# Tuning a minibinder for a fission yeast Plus3 domain

The target was the Plus3 domain of RNA polymerase-associated protein C651.09c from Schizosaccharomyces pombe.

Target sequence: SANLYDLNAIRLGRKHVAEYMYHPIFESTVTGCFVRVKIGERDGQGVYRLCQVKGILESRKPYRVDGVLTKVSLECFHGRSKRVFDVNVLSNEPFSDHDFQRWHHQMMEDKLSMPSKNFVQRKLNDLRDMSK

Starting minibinder: MIKAKFEDLNYENIKKLLEKLKEEGEIEIKSKNGGKMKIILDDEGLPKIIIYKEKKLSEEDKKKVELVDDVLEEVFHIPPFAEYID

A model of the two together, with the target as the first chain:
């Protein structure tokens, strides 16, 4: 099963997504990859969730990412729970151990299978192909 | 546990229900048609929505789900994740 290092290898940062969000193979490439979503702040500290991207959606209103107008949004799963996020809430920072342990706990509670290392390798190949 | 019906919800009474969520731990909102929504707090005190039998929610019920989602984000400053159970 994939470990923290494996998931970090297929993590999408805000900067990377903003660069490639209109690439012809963007949707197929990012589907299955992971994101670190900033969902808010508490006591002056950010609150984050490690999520798997399972789709791309069109937001209701356009918004700007680094000056570029877009409607691209990501369907993000944390266990069985989901939410659609715009690109701006994606962290550029790697997953922490806390991010991973919380996600792993949620996957176990929801009786979901962990991604395999082979799956991670396939997504790494996809990401390499998109960046060429 | 706090119980309510989708048909009775408006912005003001949703805010009042959410004020009590911390004390009561759970809100249950029912549809006339058998679907329902629960609102709970996770172990970090952040809201989560659970939608039961979404296909049995009327369009009006779904508009109320959207309203609840908006008010949750307003009150907690953190958008809720949602789980869908058949």
């Amino acid at each position: 099963s994939a470990n923290l290092y494996d998931l970090n290898a297929i993590r999408l940062g805000r900067k990377h997504v903003a660069e490639y969000m209109y690439h012809p193979i963007f949707e197929s490439t990012v589907t299955g990859c992971f994101v670190r979503v900033k969902i808010g702040e508490r006591d002056g500290q950010g609150v984050y969730r490690l999520c798997q991207v399972k789709g791309i959606l069109e937001s209701r209103k356009p918004y700007r990412v680094d000056g570029v107008l877009t409607k691209v949004s990501l369907e993000c799963f944390h266990g069985r729970s989901k939410r659609v996020f715009d690109v701006n809430v994606l962290s550029n920072e790697p997953f922490s151990d806390h991010d991973f342990q919380r996600w792993h706990h949620q996957m176990m509670e929801d009786k979901l299978s962990m991604p395999s290392k082979n799956f991670v390798q396939r997504k790494l190949n996809d990401l390499r192909d998109m960046s060429k | 546990m706090i119980k309510a019906k989708f048909e009775d919800l408006n912005y003001e009474n949703i805010k009042k229900l959410l004020e009590k969520l911390k004390e009561e731990g759970e809100i249950e909102i029912k549809s006339k048609n058998g679907g329902k929504m629960k609102i709970i707090l996770d172990d970090e005190g952040l809201p989560k929505i659970i939608i039961y039998k979404e296909k049995k929610l009327s369009e009006e019920d779904k508009k109320k789900v959207e309203l609840v989602d908006d008010v949750l984000e307003e009150v907690f400053h953190i958008p809720p994740f949602a789980e869908y159970i058949d």

None of these binders was made or tested, and both the structures and the outcomes are computed predictions.

## 1. L to Y at position 41

The variant with L to Y at position 41 was predicted to lose affinity relative to the starting design, which remained the current lead. Neither side chain at this strand position held a steady contact with the target. Elsewhere, binder F81 lost touch with target I39 and binder D70 gained a salt bridge to target R60, but these mixed shifts did not explain the loss.

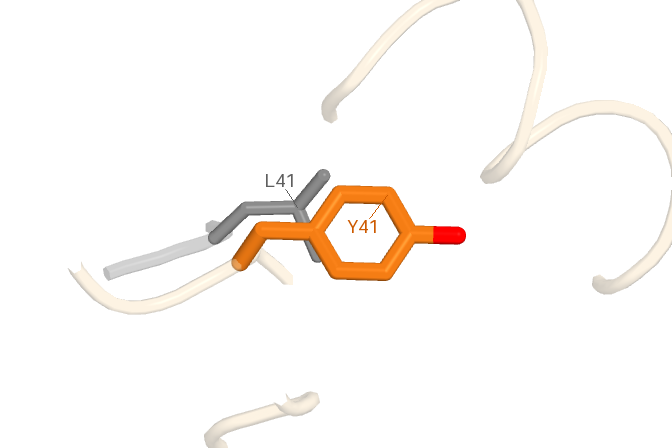
L to Y at position 41, with the old side chain gray and the new one orange; target residues, blue in close-ups, are too distant to appear here. The close-ups each come from a single predicted structure, whose polar contacts are dashed; only those that persist from model to model count as bonds in the text.

## 2. A to Q at position 82

With A to Q at position 82, predicted affinity was higher, and this variant became the current lead. The position lies in the binder's last strand, where alanine and glutamine both paired with target K82 through a backbone hydrogen bond. The unchanged contacts offered no reason for the gain.

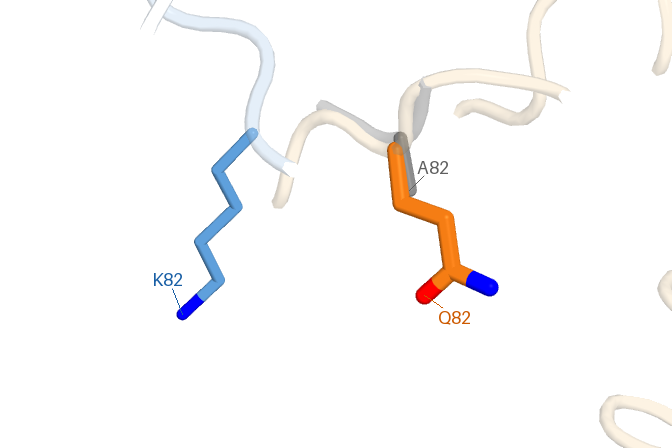
A to Q at position 82, beside target K82.

## 3. Q to A at position 82 and E to R at position 83

Versus the current lead, the variant with Q to A at position 82 and E to R at position 83 was modelled as the weaker binder, and it was dropped. Binder E83 had formed a salt bridge with target R80 while lying near the like-charged target D110. Arginine reversed that arrangement, pairing with D110 but putting positive charge beside R80. This may have been a poor trade, although undoing the previous gain at position 82 could also account for the result.

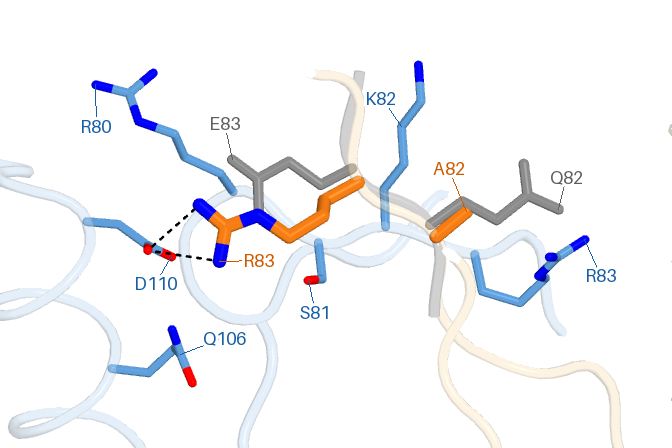
Q to A at position 82 and E to R at position 83, with target R80, S81, K82 and D110.

## 4. K to N at position 48 and P to W at position 79

Following K to N at position 48 and P to W at position 79, the binder was expected to bind more tightly, and both changes were carried forward. On its strand, N48 gave up lysine's hydrogen bond to target S81.

In the loop, P79 had rested against target R83. Tryptophan kept that contact, reached target I39, G40 and V89, and formed a backbone hydrogen bond with I39. Proline lacks a backbone NH, so replacing it plausibly allowed backbone pairing as well as wider nonpolar contact, though this variant alone could not separate the two changes.

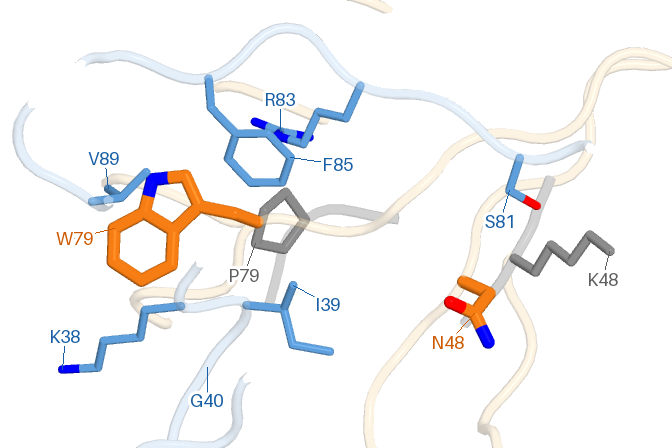
K to N at position 48 and P to W at position 79, with target I39, G40, S81, R83 and V89.

## 5. W to F at position 79

The W to F change at position 79 was predicted to be neutral for binding, so tryptophan stayed. Phenylalanine no longer reached target G40 or V89, but it preserved the backbone bond to I39 and the packing against I39 and R83. The smaller aromatic ring apparently sufficed.

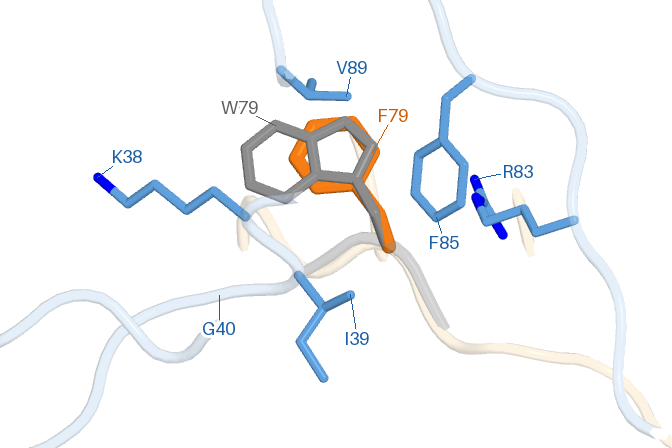
W to F at position 79, among target I39, G40, R83 and V89.

## 6. Q to A at position 82

For Q to A at position 82, the computed binding outlook was positive, and alanine returned to the current lead. The backbone bond to target K82 again stayed as it was. Glutamine had been favored before positions 48 and 79 changed, so the preference seemed to depend on context in a way the contacts did not reveal.

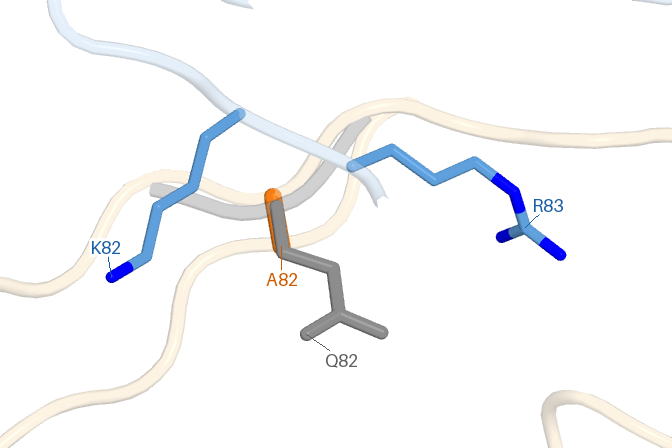
Q to A at position 82, near target K82 and R83.

## 7. N to K at position 48

The variant with N to K at position 48 was predicted to keep the affinity of the current lead, which retained N48. Asparagine had no lasting target contact, and the restored lysine only grazed target S81. Since this reversal made little difference, tryptophan at position 79 was the likely source of the gain in variant 4.

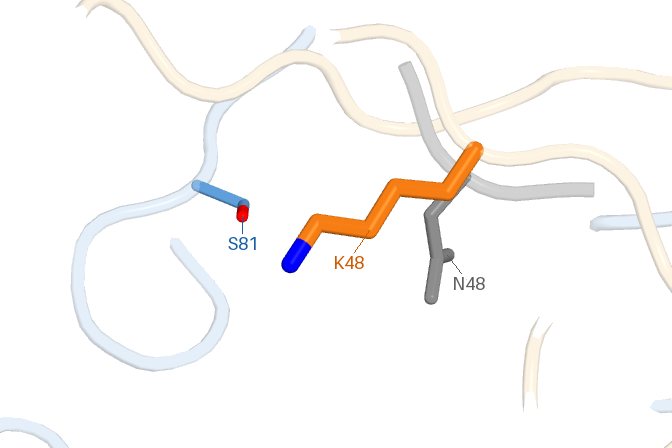
N to K at position 48, next to target S81.

## 8. P to D at position 80

With P to D at position 80, predicted affinity was far lower, and proline was kept. Aspartate preserved this loop position's backbone hydrogen bond to target R83 and even added a salt bridge to it. Farther away, however, binder D42 and D43 lost their respective salt bridges to target R49 and R102. Proline restricts backbone motion, and its hold on the loop's shape may have been worth more than a new charge pair.

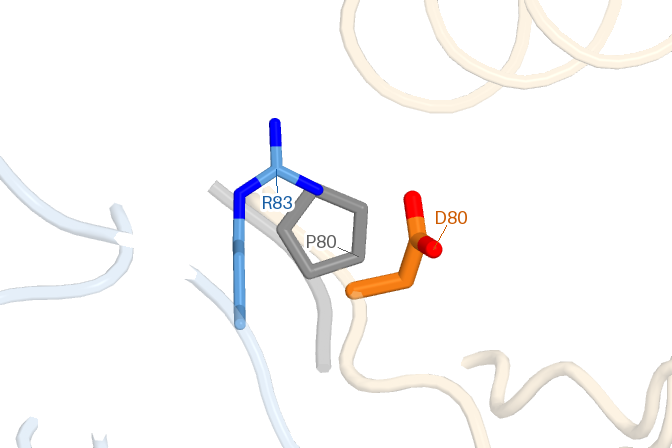
P to D at position 80, beside target R83.

## 9. D to A at position 69

Against the current lead, the variant with D to A at position 69 was predicted to be the weaker binder and was set aside. Alanine removed the salt bridge from this helix position to target R83. Binder E73 picked up a bridge to the same arginine, but that apparently could not replace an acid at position 69.

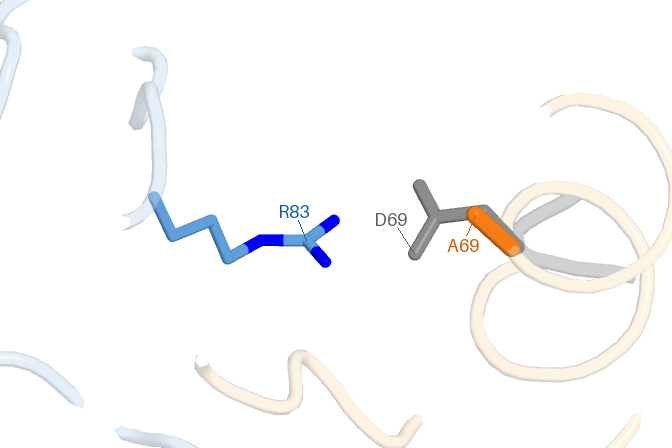
D to A at position 69, with target R83.

## 10. L to F at position 46 and E to K at position 73

After L to F at position 46 and E to K at position 73, the binder was expected to bind about as tightly as the current lead, and neither change was kept. Phenylalanine maintained the strand's contacts with target I39 and V47 and added G40. In the helix, lysine brought a like charge near target R83, which glutamate had only brushed. The effects may have cancelled, or both may have been small.

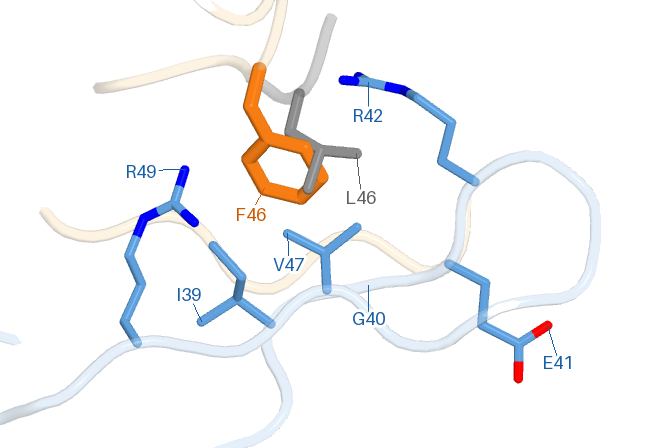
L to F at position 46, among target I39, G40, R42 and V47.

## 11. E to S at position 73

The E to S change at position 73 was modelled as neutral for binding and was not adopted. Glutamate's contact with target R83 was marginal in the current lead, and serine made no steady contact. Unlike binder D69 on the same helix, this acid looked dispensable.

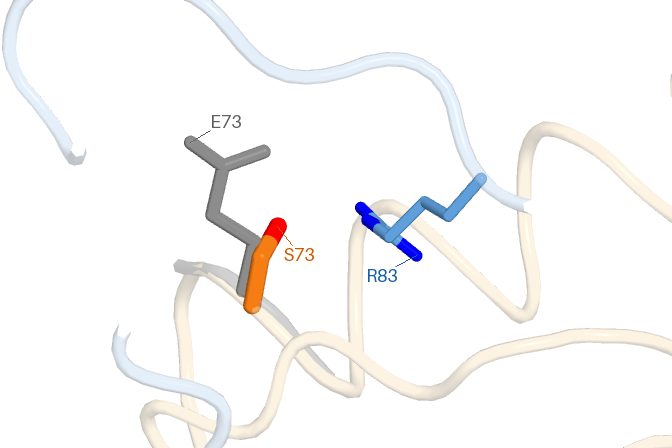
E to S at position 73, near target R83.

## 12. D to W at position 70

The predicted outlook for D to W at position 70 was neutral, leaving the current lead in place. Aspartate's salt bridge from the helix to target R60 disappeared, and tryptophan found no stable partner. That bridge came and went in other variants too, which suggested it contributed little.

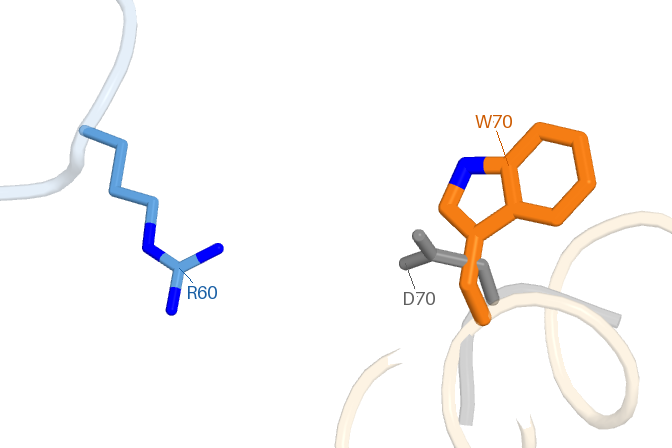
D to W at position 70, with target R60.

## 13. E to W at position 44 and H to S at position 77

The variant with E to W at position 44 and H to S at position 77 was predicted to lose affinity, and both loop changes were discarded. Tryptophan kept the backbone hydrogen bond to target R42 and still lay against R102, but lost glutamate's salt bridges to R49 and R102. Binder D42 and D43 lost their bridges to that arginine patch as well.

S77 paired with the backbone of target E41, whereas histidine had only skimmed I39 and G40. The lost charge pairs seemed the likelier cause, although neither change was isolated here.

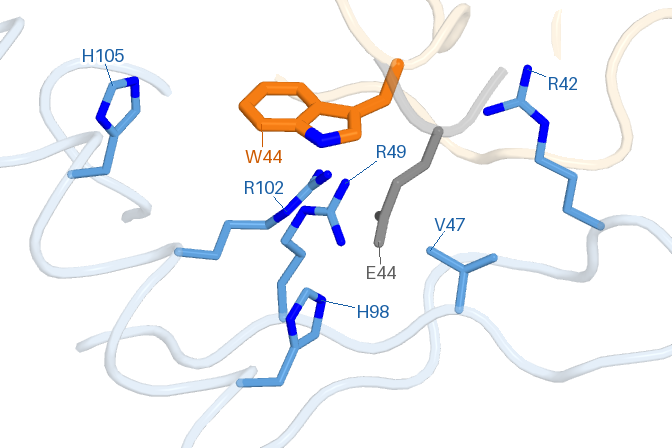
E to W at position 44, with target R42, R49 and R102.

## 14. E to W at position 44 and E to Q at position 83

With E to W at position 44 and E to Q at position 83, computed affinity seemed about the same, so the current lead stood. Tryptophan again gave up the salt bridges to target R49 and R102, while glutamine touched target R80 without glutamate's charge pairing. Binder H77 gained a backbone bond to target E41, but the contacts did not explain why the lost charges were tolerated.

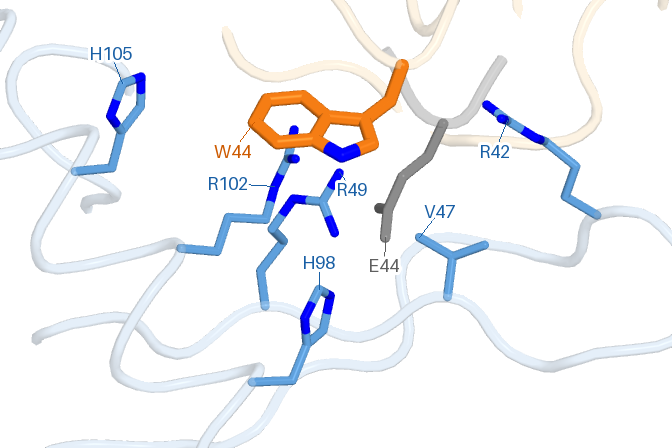
E to W at position 44, near target R42, R49, H98 and R102.

## 15. L to N at position 46

Versus the current lead, the variant with L to N at position 46 was predicted to be an equally good binder, and leucine stayed. Asparagine traded nonpolar contact with target I39 and V47 for a hydrogen bond to R42. With both kinds of partner in reach, this position appeared to accept either chemistry.

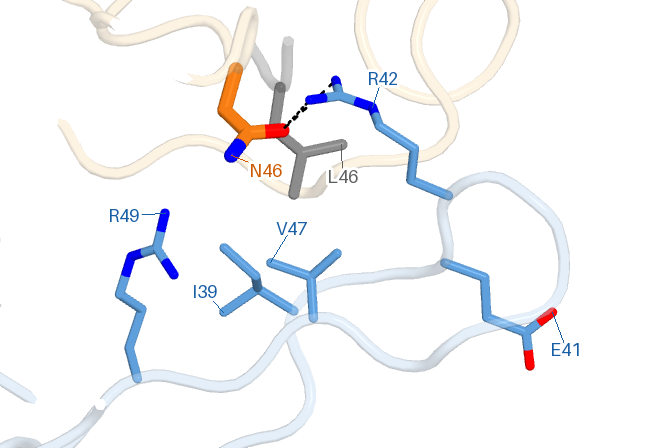
L to N at position 46, among target I39, R42 and V47.

## 16. H to L at position 77

Following H to L at position 77, the binder was expected to bind slightly more tightly, making this the current lead. Histidine's glancing contacts with target I39 and G40 gave way to a backbone hydrogen bond with E41, and binder I78 settled against I39 and G40. The loop may have been seated a little better, although the same backbone bond had appeared in variants that brought no gain.

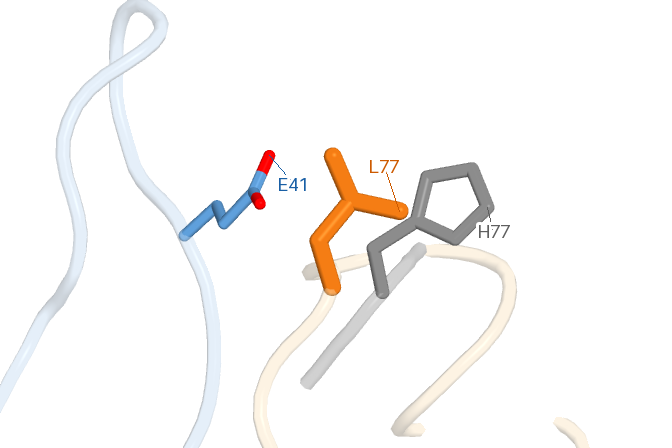
H to L at position 77 beside target E41, with the old binder superimposed on the new pose.

## 17. I to V at position 78

The I to V change at position 78 was computed to be neutral for binding, and isoleucine remained. The shorter side chain lost target V47 but still covered I39 and G40, suggesting that the extra reach from this loop position was not essential.

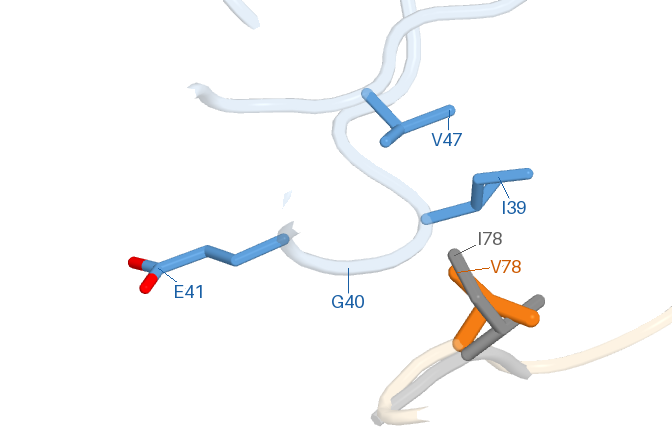
I to V at position 78, with target I39, G40, E41 and V47.

## 18. E to W at position 44

For E to W at position 44 on its own, the predicted binding outlook was strongly negative, and glutamate was retained. E44 had bridged to target R49 and R102 and made a backbone hydrogen bond to R42. The variant could not be placed reliably on the target, so its new contacts could not be read. Losing an acid beside the arginines was a plausible cause, though variant 14 showed that the cost depended on the rest of the sequence.

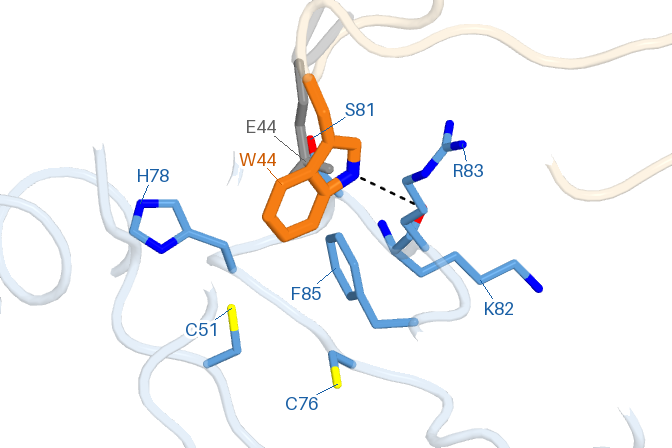
E to W at position 44, with the old binder superimposed on the new pose and target residues including C51, H78, R83 and F85.

## 19. L to G at position 77

The variant with L to G at position 77 was predicted to keep the affinity of the current lead and did not replace it. Glycine held the backbone hydrogen bond to target E41 without any side chain. This suggested that the position worked mainly through its backbone.

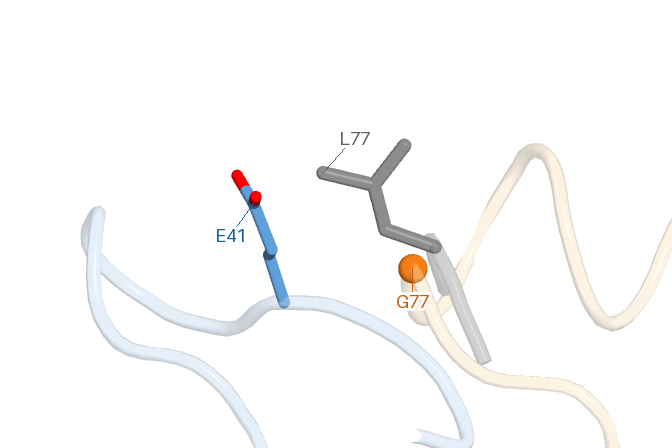
L to G at position 77, next to target E41.

## What this target wants from a binder

The best design was variant 16, with a confidently modelled interface and far better predicted binding than the start. It carried K to N at position 48, H to L at position 77 and P to W at position 79.

Final sequence: MIKAKFEDLNYENIKKLLEKLKEEGEIEIKSKNGGKMKIILDDEGLPNIIIYKEKKLSEEDKKKVELVDDVLEEVFLIWPFAEYID

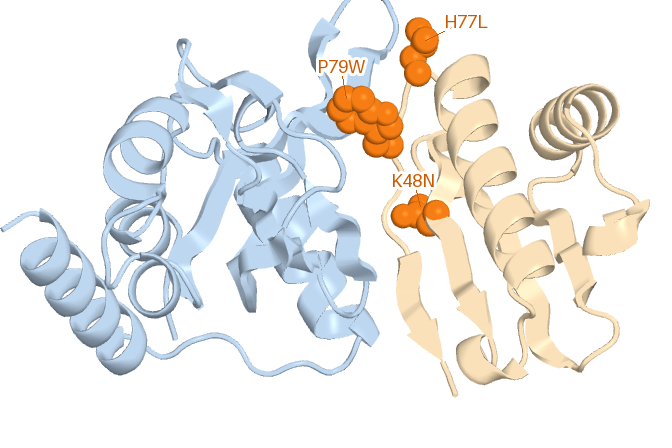
The final complex, with the target pale blue, the binder pale orange and the side chains that differ from the start as orange spheres.

The predictions favored backbone pairing and nonpolar packing along binder positions 77 to 82. Positions 77, 79 and 82 paired with the backbone of target E41, I39 and K82, respectively. Position 79 suited an aromatic side chain, either W or F, while position 78 accepted I or V and position 80 favored proline over aspartate. Binder F81 nestled among target residues including I39, C51, H78 and F85. It looked like an anchor, but was never varied.

Around this core, the predictions favored acids facing the target's arginines, most clearly binder E44 against R49 and R102, and binder D69 against R83. Binder D42 and D43 also paired with target R102, and binder E83 with target R80, though their individual value was not established. Positions 46, 48, 70 and 73 tolerated the substitutions tried.

The choices to avoid, by these predictions, were aspartate at position 80, alanine at 69, tryptophan at 44 in most settings, and probably proline at 79.